# Shaping an antibody Fv around a phenylalanine loop

A phenylalanine, flanked by a glycine and an aspartate in a loop, is the landmark of this site. The target is the dihydrolipoyllysine-residue acetyltransferase component of a bacterial pyruvate dehydrogenase complex, and the binder is an antibody Fv. All structures and changes in binding described here are computed, not measured.

Target: MATTDVIMPQLGFDMEEGTIQRWLKQEGDHVERGEALAEVETEKVTLQVESYSTGTLTKIIKGEGETVPVGEKIGEIDEE

Starting design: VH: EVQLQQSGPELVKPGASVKVSCKASGYNFLVYALYWVKQNHGESLEWIAYILPLPTIAFYNQKFQGKATVTLDKSSSTAFMHLNSLTSEDSAVYYCARNTARDSFWGQGTLVTVSA VL: QAVVTQESALTTSPGETVTLTCRSSTGDIAELYTVNWVQEKPDHLFSGLIGVKSRRYPGVPARFSGSLTGDKAVLTITGAQTEDEAIYFCALSTQFTAVFGGGTKLTVL

Computed backbone of the complex, before any changes:
């Protein structure tokens, strides 16, 4: 099994950070590639963070209400 | 380490279309947006579009709506820009760029020449 | 859409301090926009210099600094060097849009 990081993506020009509005999945949930994992508020919009891989969301590292820099880890997926 | 390698120069006739590629390496392609920029003959720059890889969403400068279409191939870490209905006004050098709060990388440019 | 204005050309000498300016027709730059400065050297070689909150990108010499006041963004080169001869663009961006200035050609003699 391989572990894949869930990363705060860049969702706009020169975006420094995003605020996690909510997680749409819980630790232990199965997730499919392309499935929405969390909602992130940027300065003007809320966008979804999607899974790159299929597997199990094993860790939520940054929770709801946390502001996280682009490129930092917010969770982990154990790949099937 | 980070590289944006663009496709080679294009010589095309008016009314044709062209597709410029930008292959990214050295970073997680799915985390960061890519920008497309036009450098006009007079050396001025115009932002054309940028594209988010995941979710895949493109945003356009209104001036280029209908002219440019940007897409990705996630499996090859390659971005594309398609320009349609070419005129002499579209003759320019086109760049892809990955610009974040932490770093900035530019492709080498793709010369597009529209000539009868 | 904003009009972003820069000096078209400036000349300086090695060792001199030179300032390049960037103005917006829509008003307060510091409140409305993120400012980026980009250098173009011969053969279409583009490099980012200054980004969010006037931070230098990695590898950019300390002689380059950025500042913002009201409707004006400033790039300062303290102790200009001959290799600083280039075209300098400012870009003003919001989350989803960006506008470039016309660029300043800096000659170092």
């Amino acid at each position: 099994m391989a572990t894949t990081d869930v990363i705060m993506p860049q969702l706009g020009f020169d975006m420094e950070e995003g605020t996690i509005q909510r997680w749409l999945k819980q630790e232990g949930d199965h997730v499919e590639r392309g499935e929405a994992l969390a909602e992130v508020e940027t300065e003007k919009v809320t966008l979804q963070v999607e899974s790159y891989s299929t597997g199990t969301l094993t860790k939520i590292i940054k929770g709801e209400g946390e502001t996280v820099p682009v490129g930092e880890k917010i969770g982990e997926i154990d790949e099937e | 380490e980070v590289q944006l390698q663009q496709s080679g120069p294009e010589l095309v006739k008016p009314g044709a279309s062209v597709k410029v590629s930008c292959k990214a390496s050295g970073y997680n392609f799915l985390v960061y947006a890519l920008y497309w920029v036009k450098q006009n003959h007079g050396e001025s720059l115009e932002w054309i579009a940028y594209i988010l890889p995941l979710p895949t969403i493109a945003f356009y400068n209104q001036k280029f709506q209908g002219k440019a279409t940007v897409t990705l191939d996630k499996s090859s870490s390659t971005a594309f820009m398609h320009l349609n209905s070419l005129t002499s006004e579209d003759s320019a050098v086109y760049y892809c760029a990955r610009n974040t709060a932490r770093d900035s990388f530019w492709g080498q440019g793709t010369l597009v020449t529209v000539s009868a | 859409q904003a009009v972003v204005t820069q000096e078209s050309a400036l000349t300086t000498s090695p060792g001199e301090t030179v300032t390049l300016t960037c103005r917006s027709s829509t008003g307060d730059i510091a409140e409305l926009y993120t400012v980026n400065w980009v250098q173009e050297k011969p053969d279409h070689l583009f490099s980012g210099l200054i980004g969010v909150k006037s931070r230098r990108y990695p590898g950019v010499p300390a002689r380059f600094s950025g500042s913002l006041t009201g409707d004006k963004a400033v790039l300062t080169i303290t102790g200009a060097q001959t290799e600083d001869e280039a075209i300098y663009f400012c870009a003003l961006s919001t989350q989803f849009t960006a506008v470039f200035g016309g660029g300043t050609k800096l000659t170092v003699l």

Numbering runs sequentially along each chain rather than following an antibody scheme. Each variant is built on, and compared with, the baseline: the best design so far.

## 1. Aspartate in CDR-H1, lysine in CDR-H2

Introducing heavy-chain Y32D + L54K sharply decreases predicted affinity. In the starting design, Y32 rests against target V70 and L54 against target Y52. The variant has no reliable pose, so its contacts are unknown. Putting charges at two largely nonpolar contacts plausibly costs both packing and desolvation.

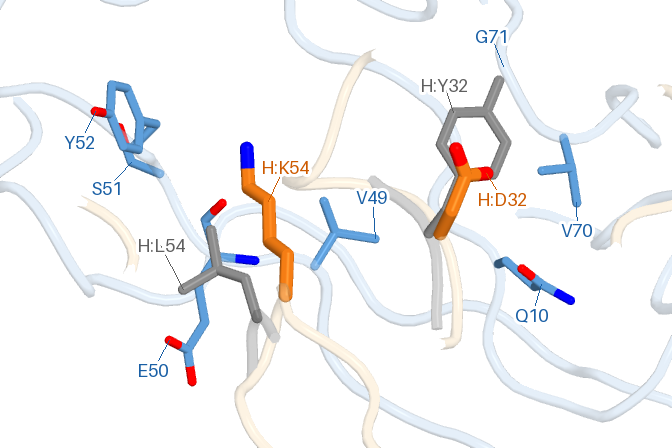
Heavy-chain Y32D + L54K, laid onto the earlier pose near target V70 and Y52, with old side chains gray, new ones orange and target residues blue. Throughout, dashed lines are the polar contacts of just the one model drawn; the text follows the consensus of the predictions, so the two can differ.

## 2. Phenylalanine in CDR-H2, serine in CDR-L2

Variant heavy-chain L54F + light-chain R55S has lower predicted affinity than the baseline. The phenylalanine extends leucine's contact with target Y52 to E50 and S51, while the serine gives up a salt bridge to target E16. Heavy-chain Y35 gains a hydrogen bond to target Q10, but the added contacts bring no net benefit. Either substitution could be responsible.

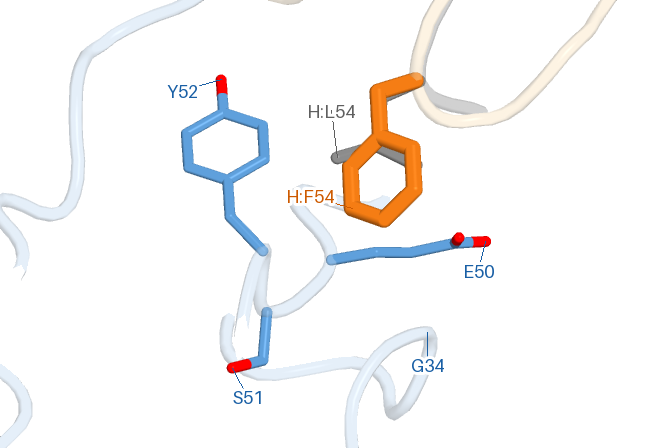
Heavy-chain L54F beside target E50, S51 and Y52.

## 3. Aspartate in CDR-H3, valine in CDR-L3

With heavy-chain N99D + light-chain T97V, predicted binding holds steady. Position 99 keeps its backbone hydrogen bond to target Q10 but loses the bond to target D14, as expected when an amide donor becomes a carboxylate. Light-chain 97 only grazes target F13 either way. The lost bond may be dispensable, or offset by new contacts from light-chain F96 to target L11 and G12.

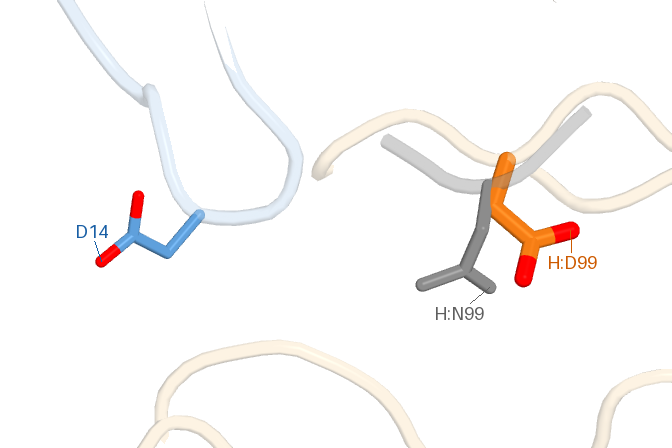
Heavy-chain N99D near target D14.

## 4. Lysine and glutamine in CDR-H1

Introducing heavy-chain Y32K + Y35Q greatly reduces predicted affinity. The tyrosines lie against target V70 and F13, respectively, and without them no dependable pose emerges. Flexible polar side chains are probably poor replacements for rings at these hydrophobic contacts.

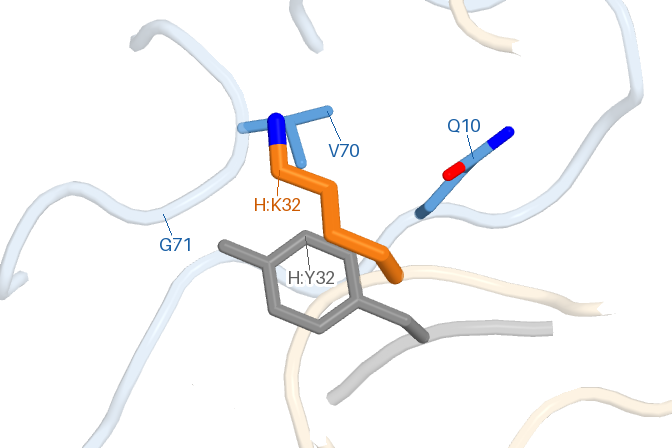
Heavy-chain Y32K near target Q10, V70 and G71.

## 5. Proline in CDR-H3, glutamine in CDR-L3

Variant heavy-chain A101P + light-chain S93Q has much higher predicted affinity and becomes the baseline. Where alanine meets only target E16, proline lies along D14, M15 and E16, and its ring may also stiffen CDR-H3. Q93 keeps contact with target F13 but drops serine's hydrogen bond to D14.

Elsewhere, heavy-chain Y50 gains a hydrogen bond to target Q10 and light-chain F96 reaches target L11 and G12, while light-chain N36 loses its bond to D14. A better overall fit seems to outweigh the lost bonds, though neither substitution can be credited alone.

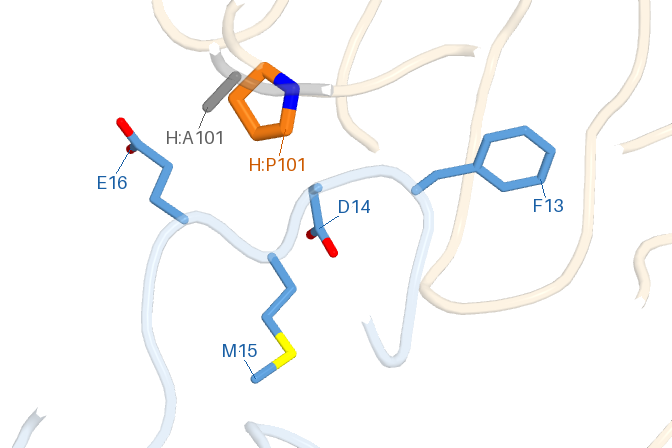
Heavy-chain A101P alongside target F13, D14, M15 and E16.

## 6. Tyrosine in CDR-H2, glycine in CDR-L3

With heavy-chain L52Y + light-chain T94G, predicted binding weakens markedly. Leucine sits against target L11. Tyrosine spreads onto Q10 and G12 too, while heavy-chain Y50 loses its hydrogen bonds to those same residues, suggesting that the larger ring crowds out a useful neighbor. Light-chain 94 has little target contact before or after, but glycine could loosen CDR-L3.

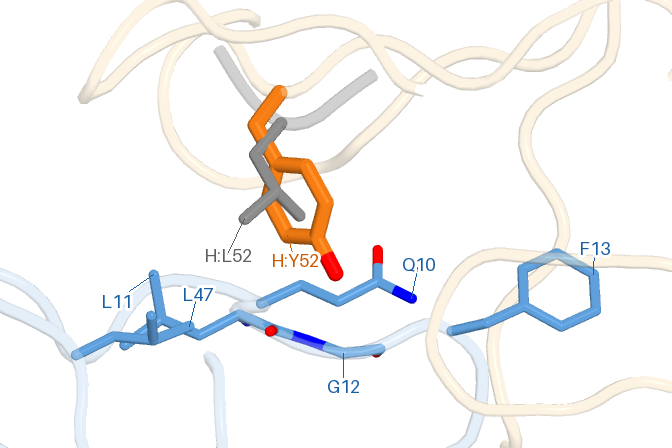
Heavy-chain L52Y near target Q10, L11 and G12.

## 7. Isoleucine in CDR-H1, serine in CDR-L1

Introducing heavy-chain L30I + light-chain T34S increases predicted affinity, and both are carried forward. Isoleucine preserves the contact with target Y52, which heavy-chain framework residue K74 now also meets. At light-chain 34, simple packing against target D14 becomes a hydrogen bond. A small hydroxyl donor suits a carboxylate, although its share of the gain is not isolated.

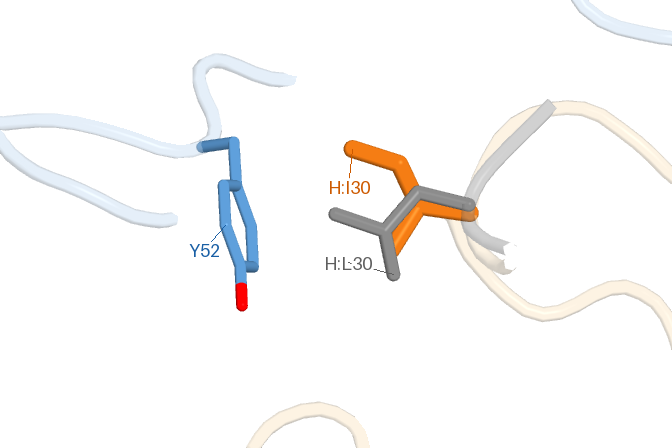
Heavy-chain L30I against target Y52.

## 8. Valine in CDR-H2, tryptophan in CDR-L3

Variant heavy-chain Y50V + light-chain F96W falls far below the baseline in predicted affinity. Y50 covers target G12 and F13 and hydrogen-bonds to their backbone and to Q10, whereas the short valine makes no lasting contact. Tryptophan trades phenylalanine's contacts with target V45 and L47 for L11, keeping G12. Both sides of the F13 loop thus appear less well supported.

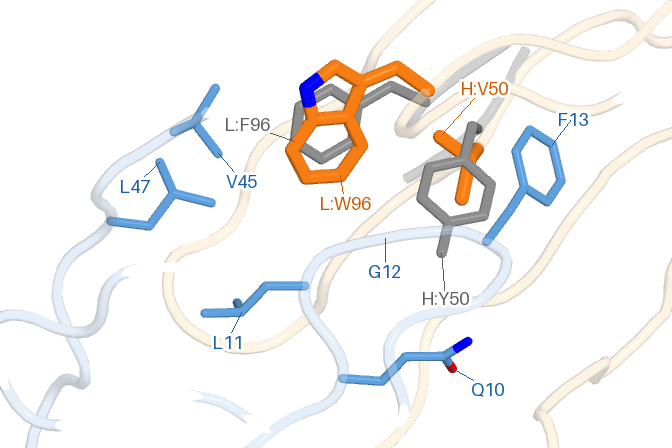
Heavy-chain Y50V + light-chain F96W around target G12, F13, V45 and L47.

## 9. Lysine in CDR-H1, valine in CDR-H3

With heavy-chain Y32K + T100V, predicted binding weakens severely, and the pose becomes uncertain. Baseline Y32 lies against target Q10 and V70, while T100 only brushes Q10 and F13. Charge at heavy-chain 32 again accompanies an unresolved complex, with a different partner substitution. That implicates loss of the tyrosine, though it is never tested alone.

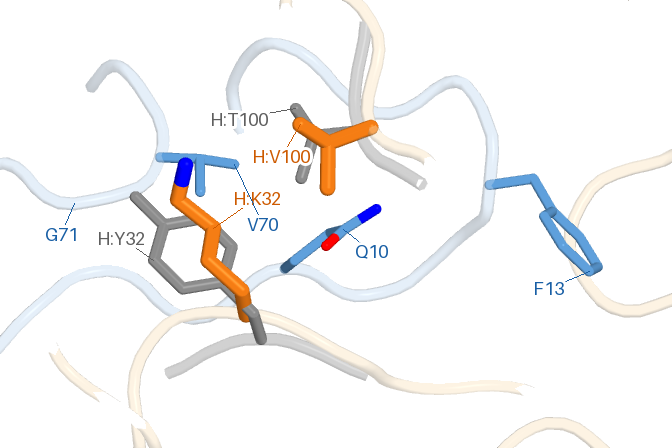
Heavy-chain Y32K + T100V near target Q10, F13 and V70.

## 10. Leucine in CDR-H2, phenylalanine in CDR-L2

Introducing heavy-chain Y50L + light-chain R55F leaves predicted affinity about the same, and the baseline stays. Leucine loses the tyrosine's hydrogen bonds but, unlike valine, still reaches target G12 and F13. Nonpolar reach may therefore matter more here than the hydroxyl.

F55 forfeits the salt bridge to target E16, so that bridge seems an incomplete explanation for variant 2. New packing may also compensate, with heavy-chain W47 meeting target F13 and light-chain V52 meeting E16.

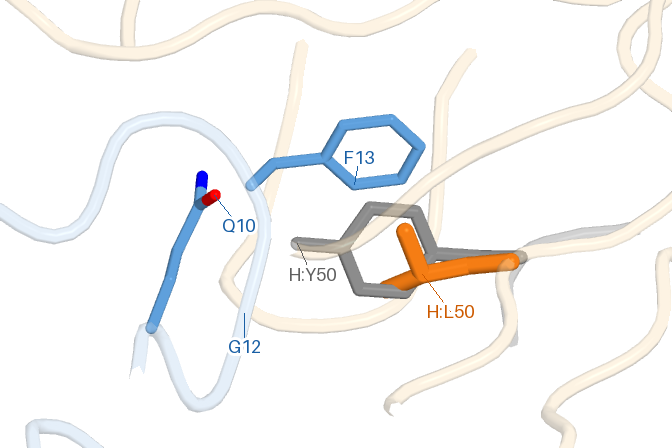
Heavy-chain Y50L beside target Q10, G12 and F13.

## 11. Threonine in CDR-L1, isoleucine in CDR-L3

Variant light-chain S34T + Q95I has much lower predicted affinity. Threonine still hydrogen-bonds to target D14. Isoleucine keeps the backbone-to-backbone bond with target F13 and touches V45, but loses glutamine's bonds to T42 and the L11 backbone. Losing that polar network is the likelier cause, since a hydrocarbon side chain cannot replace it.

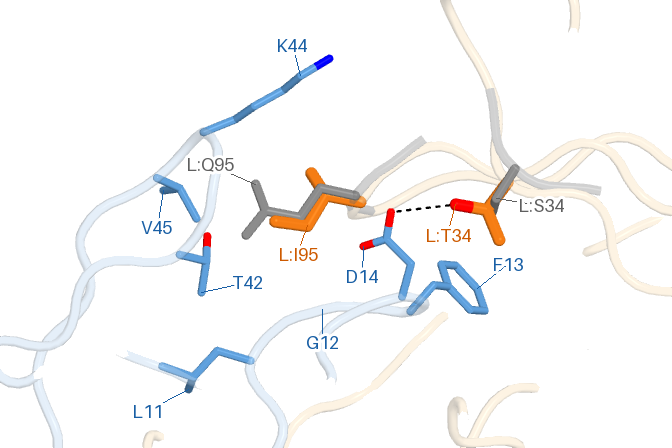
Light-chain S34T + Q95I near target L11, F13, D14, T42 and V45.

## 12. Glycines in CDR-H2 and CDR-L3

With heavy-chain L52G + light-chain F96G, predicted binding weakens greatly. G52 no longer reaches target L11, and G96 abandons G12, V45 and L47, merely skimming F13. Light-chain Q95 also loses its bond to target T42. The glycines probably leave hydrophobic surface uncovered and make both loops more mobile.

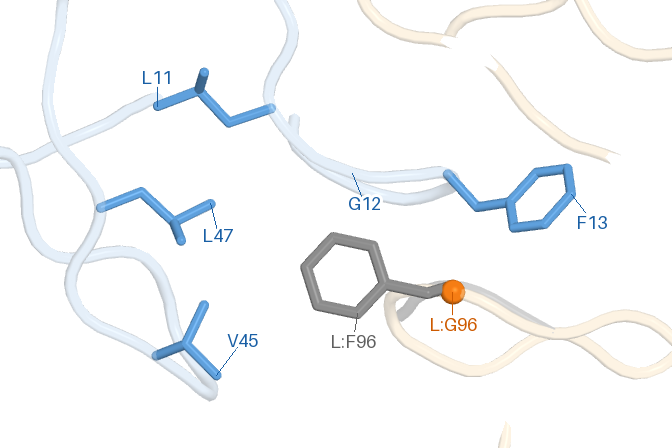
Light-chain F96G near target G12, F13, V45 and L47.

## 13. Tryptophan in CDR-H1, serine in CDR-L2

Introducing heavy-chain I30W + light-chain K53S leaves predicted affinity essentially unchanged, so neither is kept. Tryptophan meets target Y52 as isoleucine does, suggesting room for varied hydrophobic shapes. Serine loses lysine's salt bridge to target E16. Unless the effects cancel, this bridge contributes little, perhaps because water competes for both charges.

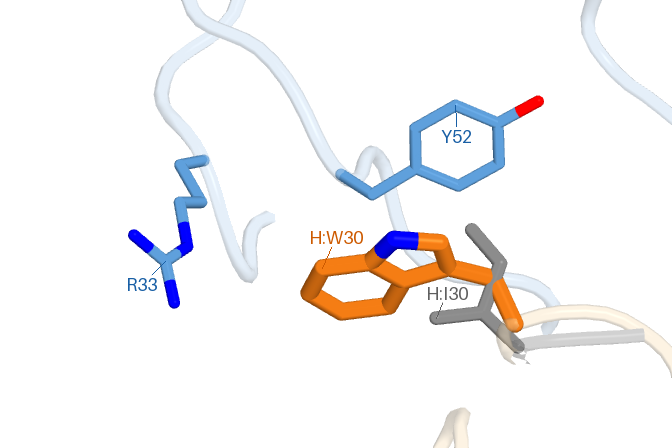
Heavy-chain I30W near target R33 and Y52.

## 14. Alanine and phenylalanine in CDR-L3

Variant light-chain F96A + A98F is predicted to bind far more weakly than the baseline. A96 loses the contacts with target G12, V45 and L47, while F98 meets target F13, as alanine already does. Heavy-chain Y50 also loses its backbone bonds to target G12 and F13. Bulk at 98 apparently cannot replace the ring at 96, and may itself disturb the fit.

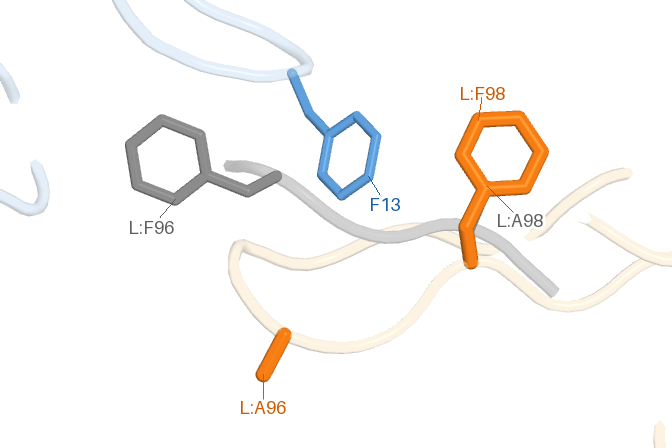
Light-chain F96A + A98F around target F13, with the old binder laid onto the new pose.

## 15. Proline in CDR-L1, tyrosine in CDR-L3

With light-chain S34P + T97Y, predicted binding drops steeply. Proline still touches target D14 but has no donor to replace serine's hydrogen bond. Position 97 stays at the fringe of target F13, while light-chain F96 loses contact with target G12. The missing bond or distortion of either loop could contribute.

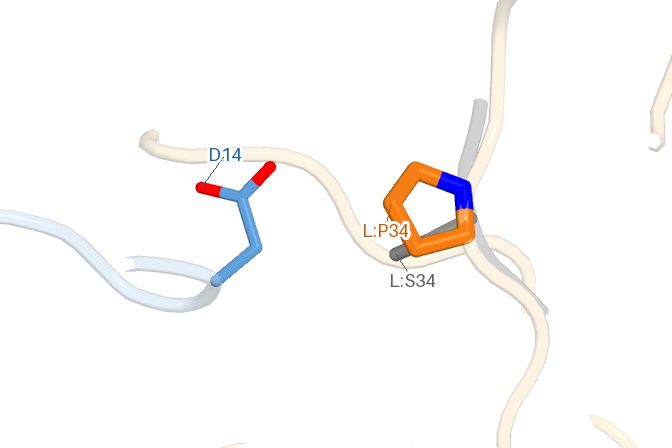
Light-chain S34P beside target D14.

## 16. Valine in CDR-H2, lysine in CDR-L3

Introducing heavy-chain P53V + light-chain Q93K increases predicted affinity, giving a new baseline. Lysine suits the neighboring target residues: its aliphatic stem can maintain the contact with F13 while its amine adds a salt bridge to D14. The gain comes despite light-chain K53 losing its bridge to target E16. Heavy-chain 53 has no persistent target contact either way, but an indirect contribution remains possible.

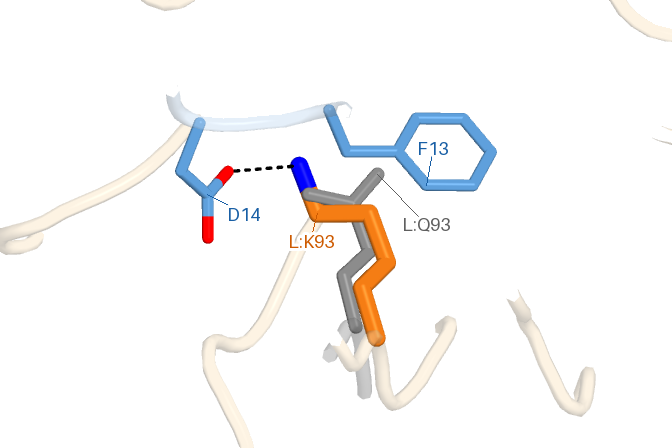
Light-chain Q93K beside target F13 and D14.

## 17. Glycine in CDR-H2, glutamine in CDR-L1

Variant heavy-chain L54G + light-chain S34Q shows a large fall in predicted affinity. Glycine gives up leucine's packing against target E50 and Y52, and heavy-chain P55 shifts from target E50 to L11. Glutamine touches target D14 without hydrogen-bonding, perhaps because it is too long. Light-chain K53 regains its bridge to target E16, which does not make up the loss.

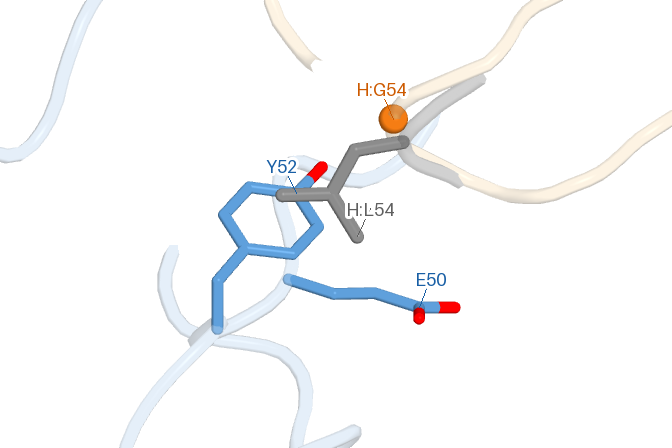
Heavy-chain L54G near target E50 and Y52.

## 18. Alanine in CDR-H1, asparagine in CDR-H3

With heavy-chain V31A + T100N, predicted binding weakens substantially. Alanine retains the backbone-to-backbone bond with target Q10 but cannot reach I7, while position 100 remains marginal. Heavy-chain L54 loses target Y52, and light-chain Q95 loses its bond to the target K44 backbone. Valine may help seat the whole interface, though the asparagine could also alter CDR-H3.

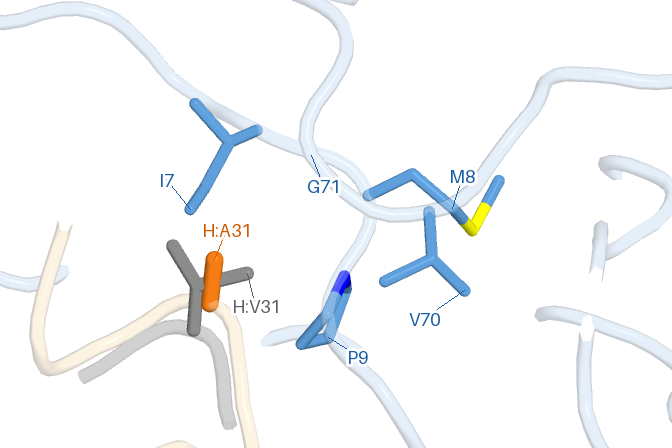
Heavy-chain V31A near target I7, M8 and P9.

## The resulting design

The best design is variant 16, which carries heavy-chain L30I + P53V + A101P and light-chain T34S + S93K. Its modelled interface is confident, and its predicted binding is far better than the starting design's.

Final design: VH: EVQLQQSGPELVKPGASVKVSCKASGYNFIVYALYWVKQNHGESLEWIAYILVLPTIAFYNQKFQGKATVTLDKSSSTAFMHLNSLTSEDSAVYYCARNTPRDSFWGQGTLVTVSA VL: QAVVTQESALTTSPGETVTLTCRSSTGDIAELYSVNWVQEKPDHLFSGLIGVKSRRYPGVPARFSGSLTGDKAVLTITGAQTEDEAIYFCALKTQFTAVFGGGTKLTVL

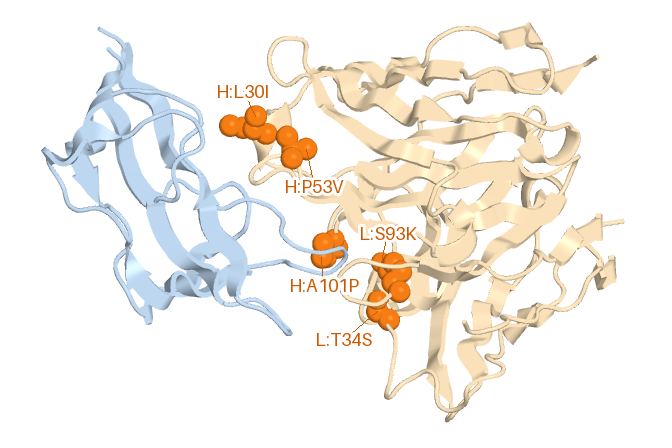
The whole final complex, with the target pale blue, the binder pale orange and side chains that differ from the start as orange spheres.

## What this target wants

Because the substitutions come in pairs, preferences at single positions are inferences. The predictions favor close packing around the target loop from Q10 to E16. On the heavy chain, that means tyrosine or leucine at 50 against G12 and F13, leucine at 52 against L11, and proline at 101 along D14 to E16. On the light chain, it means phenylalanine at 96, covering G12, V45 and L47.

Polar contacts look most useful near the same loop. The predictions favor light-chain K93 and a small hydroxyl donor at light-chain 34 for target D14, with light-chain Q95 bonding to target T42 and nearby backbone. Individual salt bridges to target E16 appear more expendable.

On the flanks, they favor heavy-chain V31 against target I7, Y32 against V70, and hydrophobic side chains at 30 and 54 against Y52. They disfavor charge at heavy-chain 32, shrinking the packing residues, and losing the donors at light-chain 34 and 95. Extra bulk is no general remedy: variants with larger rings at heavy-chain 52 or 54, or light-chain 96, are all predicted to bind more weakly.